Q: The target is a DUF6378 domain-containing protein, with this sequence: MSETILQEAQRLVHGDRQGDYGHPYDDYTRTGRMWGAILDGWLRQQPGFAHIPPVPDVDPCVGTLLMAAVKISRQVNRPKRDNMTDLAGYAECTQMCVERAAELEARDG

The starting minibinder has this sequence: SKRRKKIMNKLFALLALMSAFNAYKKGMPKYTEEYVKNLMKLYAKAMGSDEILEELEDAFEESPEAFEDVLMEEFIKLVGELDD

Folding the sequences together gives this model.
């Protein structure tokens, strides 16, 4: 019996993916830190930018949306079911990141 | 290739701008309006376009949502160019 893309995305995000990478907030915090370092290294090579504050870490809520946008672009270029499954998965990951960030902010209060 | 390197430079400038704007929007002290506007100019220079700078400035003055819409539109276009 075939799954819908929503059923597949649910299974992957909350099963295999979370088992392999942990919560999306934690995963994309690590990823965003690495992206920030790469972007900062590049920016400091640009004329006039050698001595500015570092490029900030890419926020998990931004990083997951960027990945969603990649899947939209790929679907426009060549339709594939996996693009739509991945898009749904990144939407779920984005919302999980938003909710975790809100939880963490409330604890600071 | 030279074409790919040019697209990658545009993407790096755009991603740096997106990260900076998010930090500015959160009120993080070092990430001022001036910091963001300097990155807008860097992106426009990478694009070779005075028109994109004007669009970014107009959207920045309009709302955070308008600015983010322009940034995401640019990102989708650049990723599409890499797939060529």
């Amino acid at each position: 019996m075939s799954e819908t893309i929503l059923q597949e995305a649910q299974r992957l995000v909350h099963g295999d993916r979370q088992g392999d990478y942990g919560h999306p907030y934690d995963d994309y915090t690590r990823t965003g830190r690495m992206w920030g370092a790469i972007l900062d290294g590049w920016l400091r090579q640009q004329p006039g930018f050698a001595h500015i504050p570092p490029v900030p870490d890419v926020d998990p809520c931004v990083g997951t949306l960027l990945m969603a946008a990649v899947k939209i672009s790929r679907q426009v270029n060549r339709p594939k079911r996996d693009n739509m499954t991945d898009l749904a998965g990144y939407a779920e990951c984005t919302q999980m990141c938003v909710e975790r960030a809100a939880e963490l902010e409330a604890r600071d209060g | 290739s030279k074409r790919r390197k040019k697209i990658m430079n545009k993407l790096f400038a755009l991603l740096a701008l997106m990260s900076a704007f998010n930090a500015y929007k959160k009120g993080m002290p070092k990430y001022t309006e001036e910091y963001v506007k300097n990155l807008m100019k860097l992106y426009a220079k990478a694009m070779g376009s005075d028109e994109i700078l004007e669009e970014l400035e107009d959207a920045f003055e309009e709302s955070p949502e308008a600015f983010e819409d322009v940034l995401m539109e640019e990102f989708i276009k650049l990723v599409g160019e890499l797939d060529d």

A: All structures and binding outcomes discussed here are computed predictions, not measurements.

Q: The first candidate is A13L, where binder Ala13 rests against target Trp42. Does it strengthen the binder's hold?

A: No, predicted binding gets far weaker, and no reliable complex emerges. The space beside Trp42 probably fits a methyl group but not leucine.

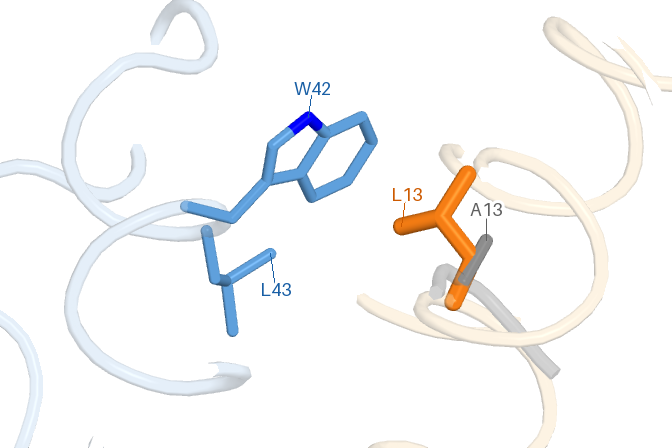
A13L is shown near target Trp42 and Leu43, with the old side chain gray, the new one orange and target residues blue. Only one of the repeated predictions is pictured each time, with dashes for its possible hydrogen bonds; the discussion ignores those that don't recur across predictions.

Q: Next come L39Y, L42Y and G80L. Binder Leu39 touches target Leu43 and Phe49, binder Leu42 meets target Trp42, Gln46 and Phe49, and Gly80's backbone hydrogen-bonds to target Ser73. My colleague expects poorer binding. Do you agree?

A: Yes, it is predicted to be much poorer, with no dependable binding arrangement. The tyrosines may crowd the patch around target Phe49, though their effect is not isolated.

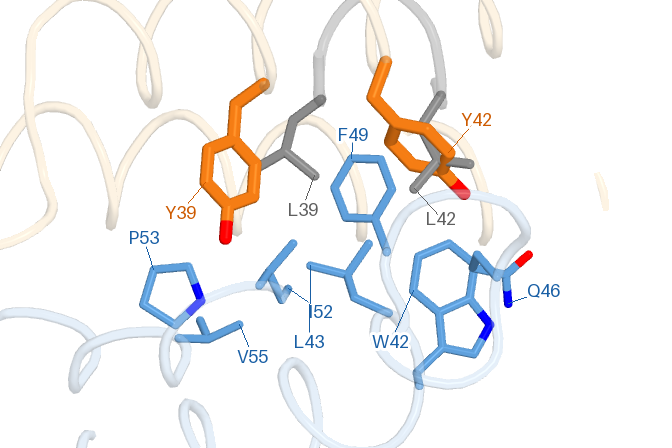
L42Y and L39Y are shown with target residues including Trp42, Leu43 and Phe49.

Q: Would L15E, L39Q and I76L make a stronger or weaker candidate? Binder Leu15 contacts target Leu39 and Leu66, binder Leu39 meets target Leu43 and Phe49, and Ile76 touches target Ala69.

A: Far weaker, the prediction suggests, and the binder's placement becomes uncertain. Burying charged glutamate and polar glutamine against oily surfaces is a likely cost.

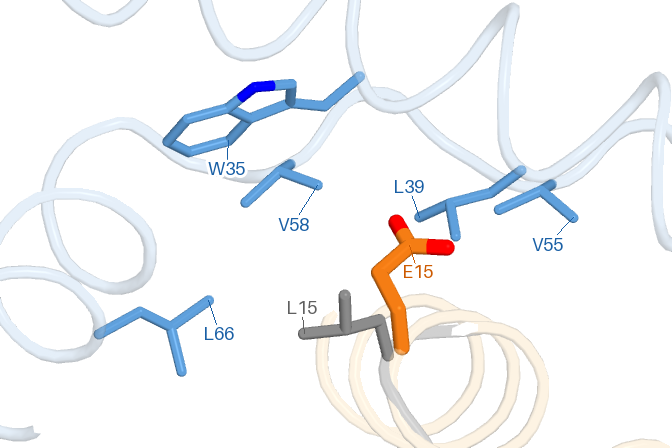
L15E is overlaid on the earlier design's pose, near target Trp35, Leu39 and Leu66.

Q: Do N9V, F12V and Y31W strengthen the hold? Binder Asn9 hydrogen-bonds to target Trp42, and Phe12 lies against target Leu39 and Trp42. Tyr31, in a binder loop, touches target Pro53 and Pro56 and bonds to the Pro54 backbone.

A: No, modelled binding falls sharply, leaving no trustworthy complex. Lost hydrogen bonds and a shorter side chain at position 12 could each contribute. The starting sequence remains the working design.

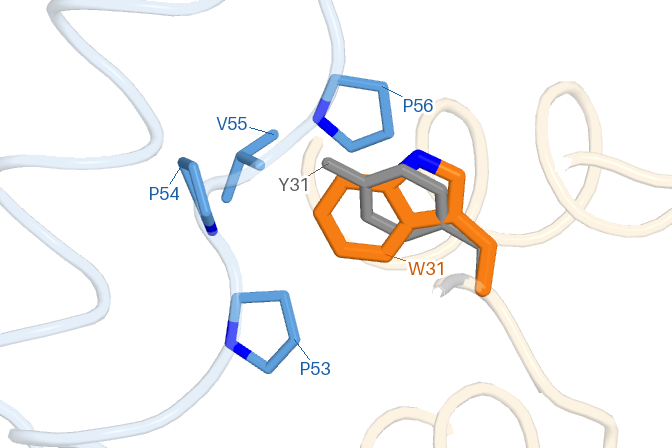
Y31W is overlaid on the earlier design's pose, beside target Pro53, Pro54, Val55 and Pro56.

Q: N9D, F12M and L15V alter the binder's first helix where it meets target Trp42, Leu39 and Leu66. Is binding poorer, as my colleague suspects?

A: No, it is predicted to be stronger, and this becomes the working design. Asp9 keeps the hydrogen bond to Trp42, while Met12 retains phenylalanine's partners and also reaches target Ile38. Val15 loses Leu66, but binder Ala16 now meets target Val55. Flexible methionine and smaller valine may let the helix settle better, although no single mutation can take the credit.

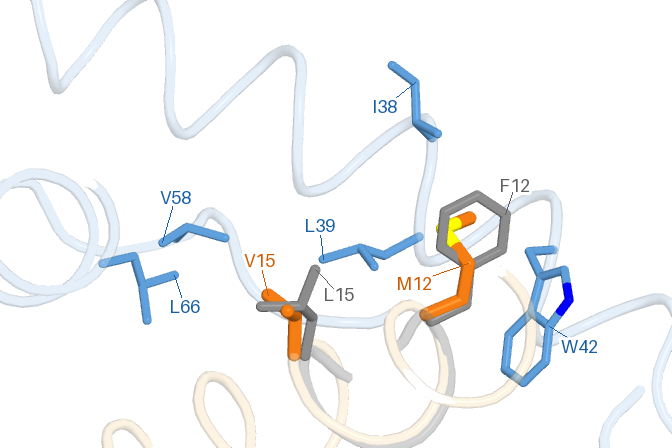
F12M and L15V are shown with target Ile38, Leu39, Trp42, Val58 and Leu66.

Q: Now take V15I, S19A and I76M. Binder Val15 touches target Leu39, Ser19 hydrogen-bonds to the target backbone at Pro56 and Asp57, and Ile76 meets target Ala69 and Ser73. Stronger or weaker?

A: Weaker, by prediction. Ile15 keeps its contact, but Ala19 merely leans on Pro56, and binder Met76, Val79 and Gly80 all lack the earlier contacts with Ser73. Losing hydrogen bonds in both regions plausibly explains the drop.

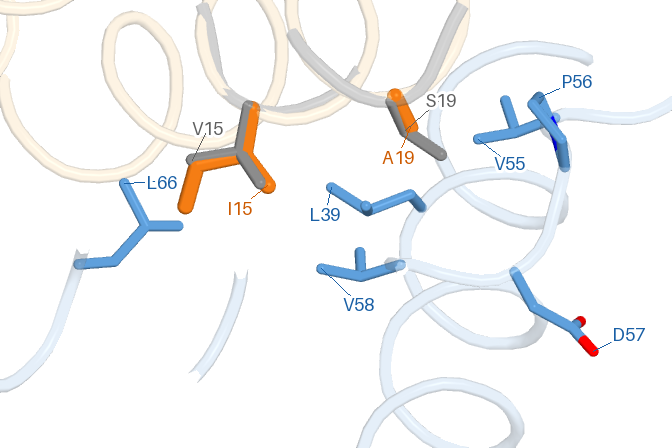
S19A and V15I are shown with target residues including Leu39, Pro56 and Asp57.

Q: Do S19V, Y35N and N38E tighten binding? Binder Ser19 bonds to that same target loop, Tyr35 touches target Ile52 and Pro53 and bonds to the Pro53 and Pro54 backbone, and Asn38 meets target Phe49.

A: No, computed binding is far weaker. Val19 touches target Val55 and Pro56, Asn35 keeps only Ile52, and Glu38 touches Ile52 and hydrogen-bonds to target His51. Binder Tyr31 gains loop contacts while Ala16 and Ala23 lose theirs. The gains apparently cannot replace the backbone bonds made by the serine and tyrosine.

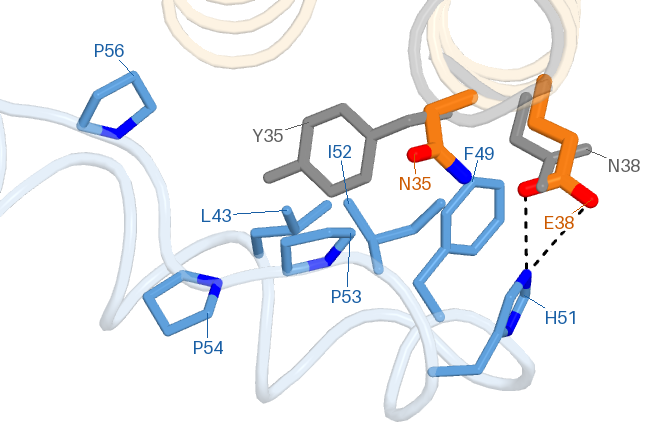
Y35N and N38E are shown with target residues including Phe49, His51, Ile52 and Pro53.

Q: G80L alone replaces the glycine in the binder's fourth helix whose backbone bonds to target Ser73. My colleague thinks it binds more poorly. What is your view?

A: The prediction agrees with your colleague. Leu80 preserves that bond and adds a contact with target Asn77, so the contacts do not explain the loss.

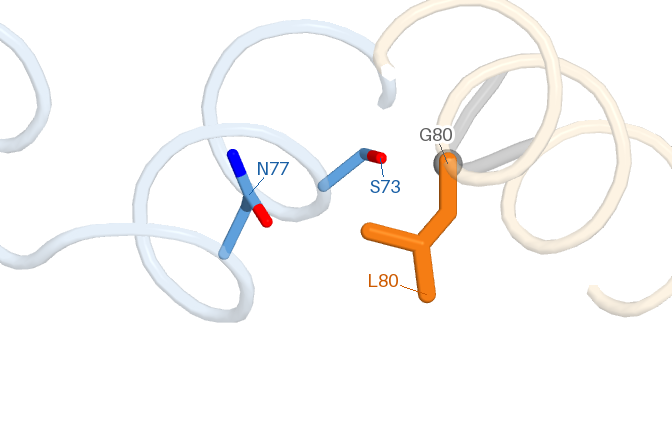
G80L is shown beside target Ser73 and Asn77.

Q: Would F21I be stronger or weaker? Binder Phe21 sits in the first helix and makes no consistent contact with the target.

A: Stronger in the prediction, so F21I joins the working design. Ile21 has no lasting target contact either, but binder Val15 now reaches target Leu66. The effect may be indirect, through a change in how the binder's helices fit together.

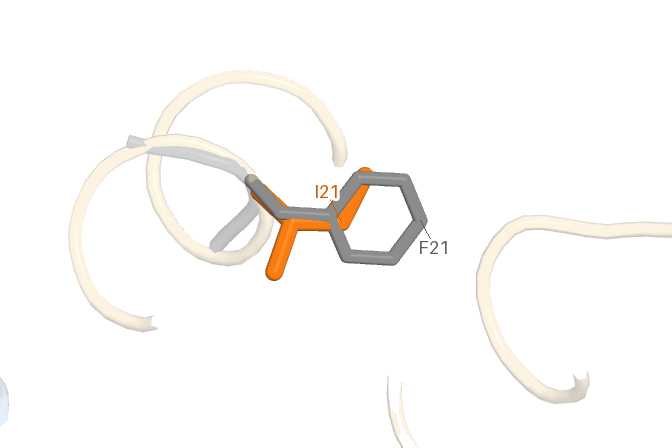
F21I is shown with no target residue close enough to draw.

Q: Does M18L improve the grip where binder Met18 lies against target Leu66?

A: No, predicted binding stays roughly where it was, so Met18 remains. Leu18 only grazes Leu66, while binder Met72 comes into contact with it, perhaps compensating.

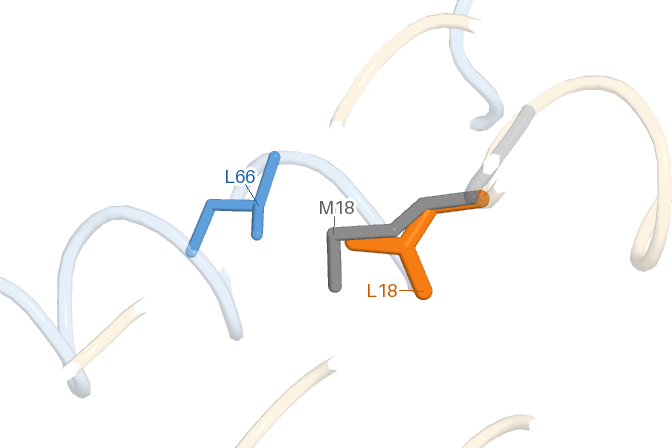
M18L is shown next to target Leu66.

Q: The next candidate combines the reversions M12F and I21F with F75Y. Binder Met12 touches target Ile38, Leu39 and Trp42, Ile21 has no regular target partner, and Phe75 covers target Leu66, Ala69 and Val70. Is my colleague justified in expecting poorer binding?

A: Yes, modelled binding is weaker. Tyr75 keeps the ring's contacts and adds a hydrogen bond to the Leu66 backbone, but Phe12 misses Ile38 and binder Val15 loses Leu66. Undoing earlier mutations may account for this, so tyrosine's own effect is unclear.

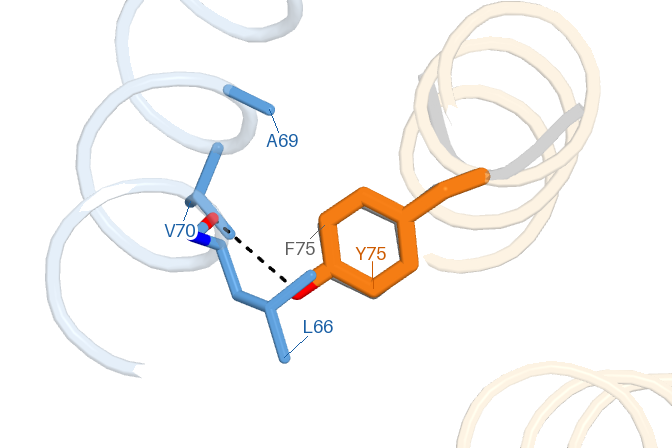
F75Y is shown with target Leu66, Ala69 and Val70.

Q: Binder Asp9 hydrogen-bonds to target Trp42. Would D9M be a stronger or weaker candidate?

A: Weaker, as computed. Met9 rests against Trp42 without the bond, which suggests that a good acceptor for the tryptophan's ring NH is worth more here than nonpolar contact.

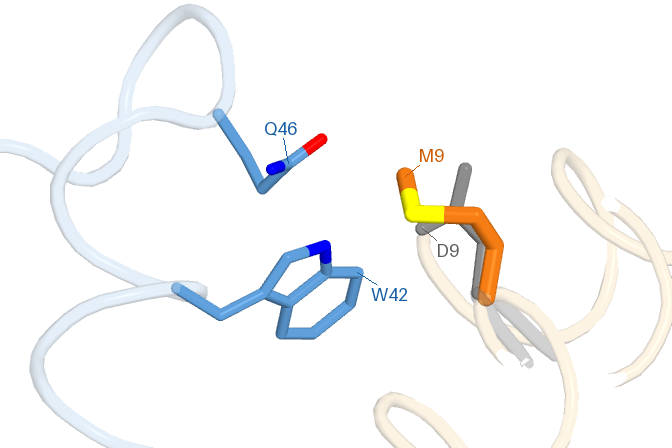
D9M is shown near target Trp42 and Gln46.

Q: Do M12Y, K30L and G80K strengthen binding? Binder Met12 contacts target Ile38, Leu39 and Trp42, Lys30 touches target Pro53, and Gly80 bonds to target Ser73.

A: No, expected binding is about the same, and the working design stands. Tyr12 loses Ile38, and Leu30 still touches Pro53. Lys80 meets target Val76 and Asn77, its backbone bond shifting to Asn77. These changes may be individually neutral or may offset each other.

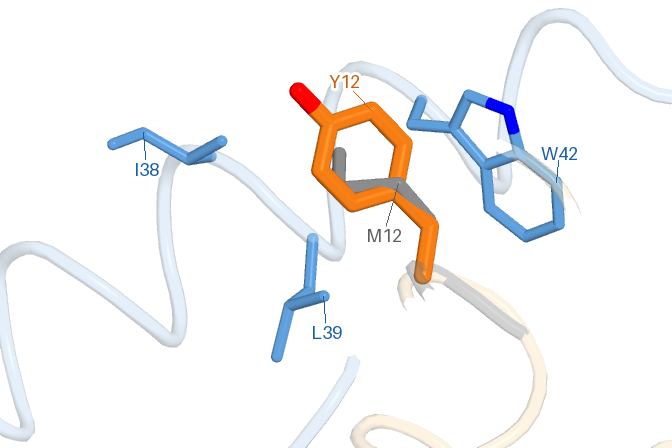
M12Y is shown with target Ile38, Leu39 and Trp42.

Q: F75M removes the binder ring lying against target Leu66, Ala69 and Val70. My colleague anticipates a poorer binder. Do you?

A: Yes, the predicted loss is large. Met75 retains only Leu66, while binder Val15 loses Leu66 and binder Ile76 loses Ala69. A broad, rigid ring seems both to cover this hydrophobic patch and to support the packing around it.

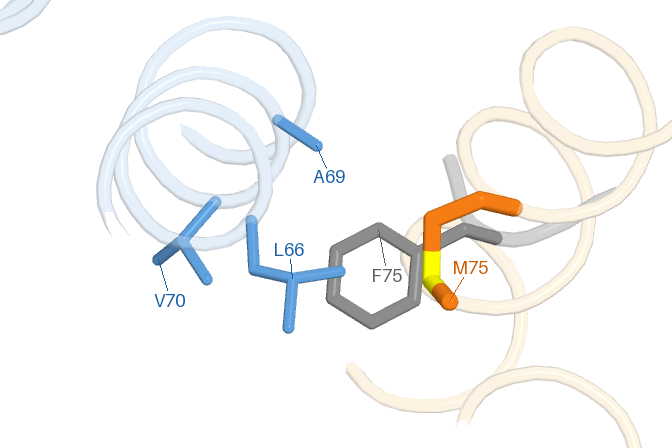
F75M is shown against target Leu66, Ala69 and Val70.

Q: What about M12Y alone, replacing the methionine against target Ile38, Leu39 and Trp42? Stronger or weaker?

A: Neither; it is predicted to be equivalent, and Met12 stays. Tyr12 keeps Leu39 and Trp42 but not Ile38, so reaching Ile38 appears to be optional.

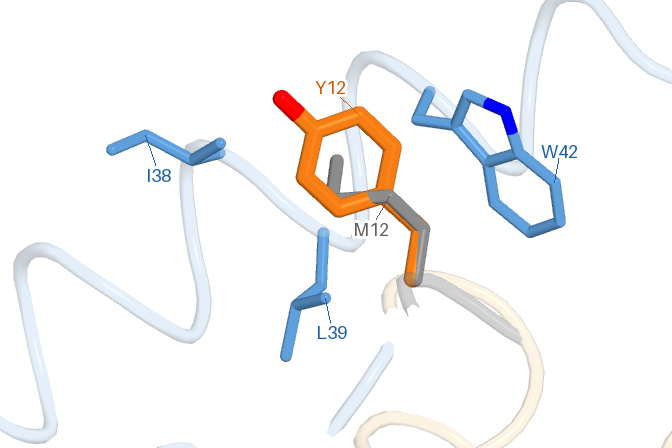
The single mutation M12Y is shown beside target Ile38, Leu39 and Trp42.

Q: Does S19V by itself strengthen the hold? Binder Ser19 hydrogen-bonds to the backbone of target Pro56 and Asp57.

A: No, predicted binding gets much weaker. Val19 touches target Pro56 and Val58 without those bonds, and binder Val15 and Ala16 lose target Leu66 and Val55, respectively. Like alanine earlier, valine has no hydroxyl to offer the backbone, and its branched bulk may also push the helix away.

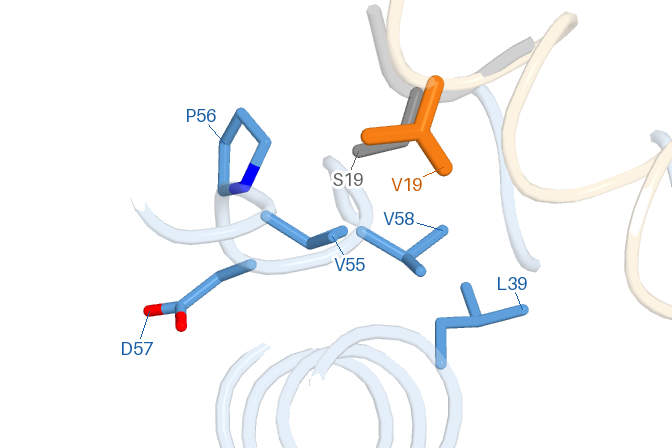
S19V is shown with target residues including Val55, Pro56, Asp57 and Val58.

Q: Consider M12V, N38L and G80Q. Binder Met12 meets target Ile38, Leu39 and Trp42, Asn38 touches target Phe49, and Gly80 bonds to target Ser73. Is this candidate poorer, as my colleague believes?

A: Yes, far poorer in the prediction, which cannot place the binder reliably. Valine may be too short for position 12, as it appears in an earlier candidate with the same outcome, but neither candidate isolates it.

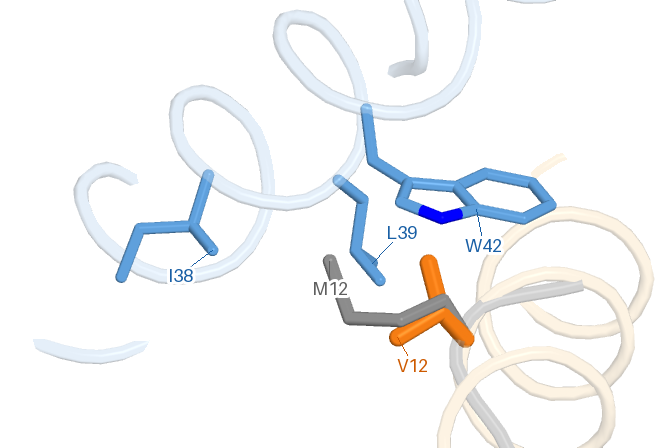
M12V is shown near target Ile38, Leu39 and Trp42.

Q: Which design is best overall?

A: The working design carrying N9D, F12M, L15V and F21I. It is predicted to bind far better than the start, with a confidently modelled interface. Its sequence is: SKRRKKIMDKLMALVALMSAINAYKKGMPKYTEEYVKNLMKLYAKAMGSDEILEELEDAFEESPEAFEDVLMEEFIKLVGELDD

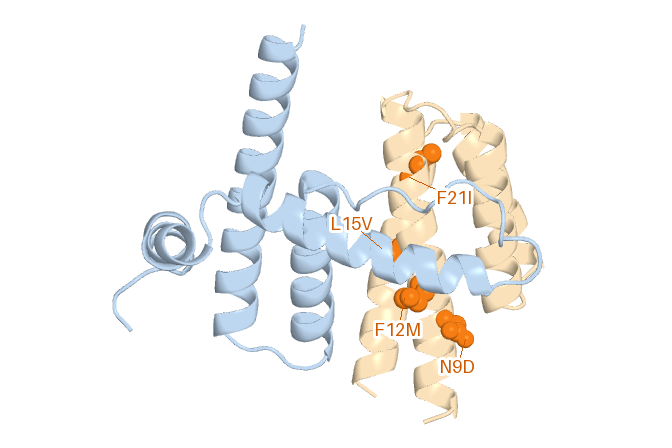
The whole final complex is shown with the target pale blue, the binder pale orange and side chains that differ from the start as orange spheres.

Q: What does this target want from a binder?

A: The predictions favor closely fitted nonpolar contacts together with specific hydrogen bonds. On the binder, the clearest preferences are a small hydroxyl at Ser19 for the target's loop backbone, an aromatic ring at Phe75 for target Leu66, Ala69 and Val70, and both a small Ala13 and an acceptor such as Asp9 beside target Trp42.

Binder position 12 accepts methionine or tyrosine, and isoleucine beats phenylalanine at 21 despite lying outside the interface. With less certainty, because those mutations come in groups, the predictions favor aliphatic side chains at binder positions 15, 39 and 42, and Tyr31 and Tyr35 along the target loop.

They argue against added bulk at 13, removing the ring at 75, leucine at 80 and, more tentatively, valine at 12 or polar groups at 15 and 39. They also disfavor trading the hydrogen bonds at 9 or 19 for nonpolar contact.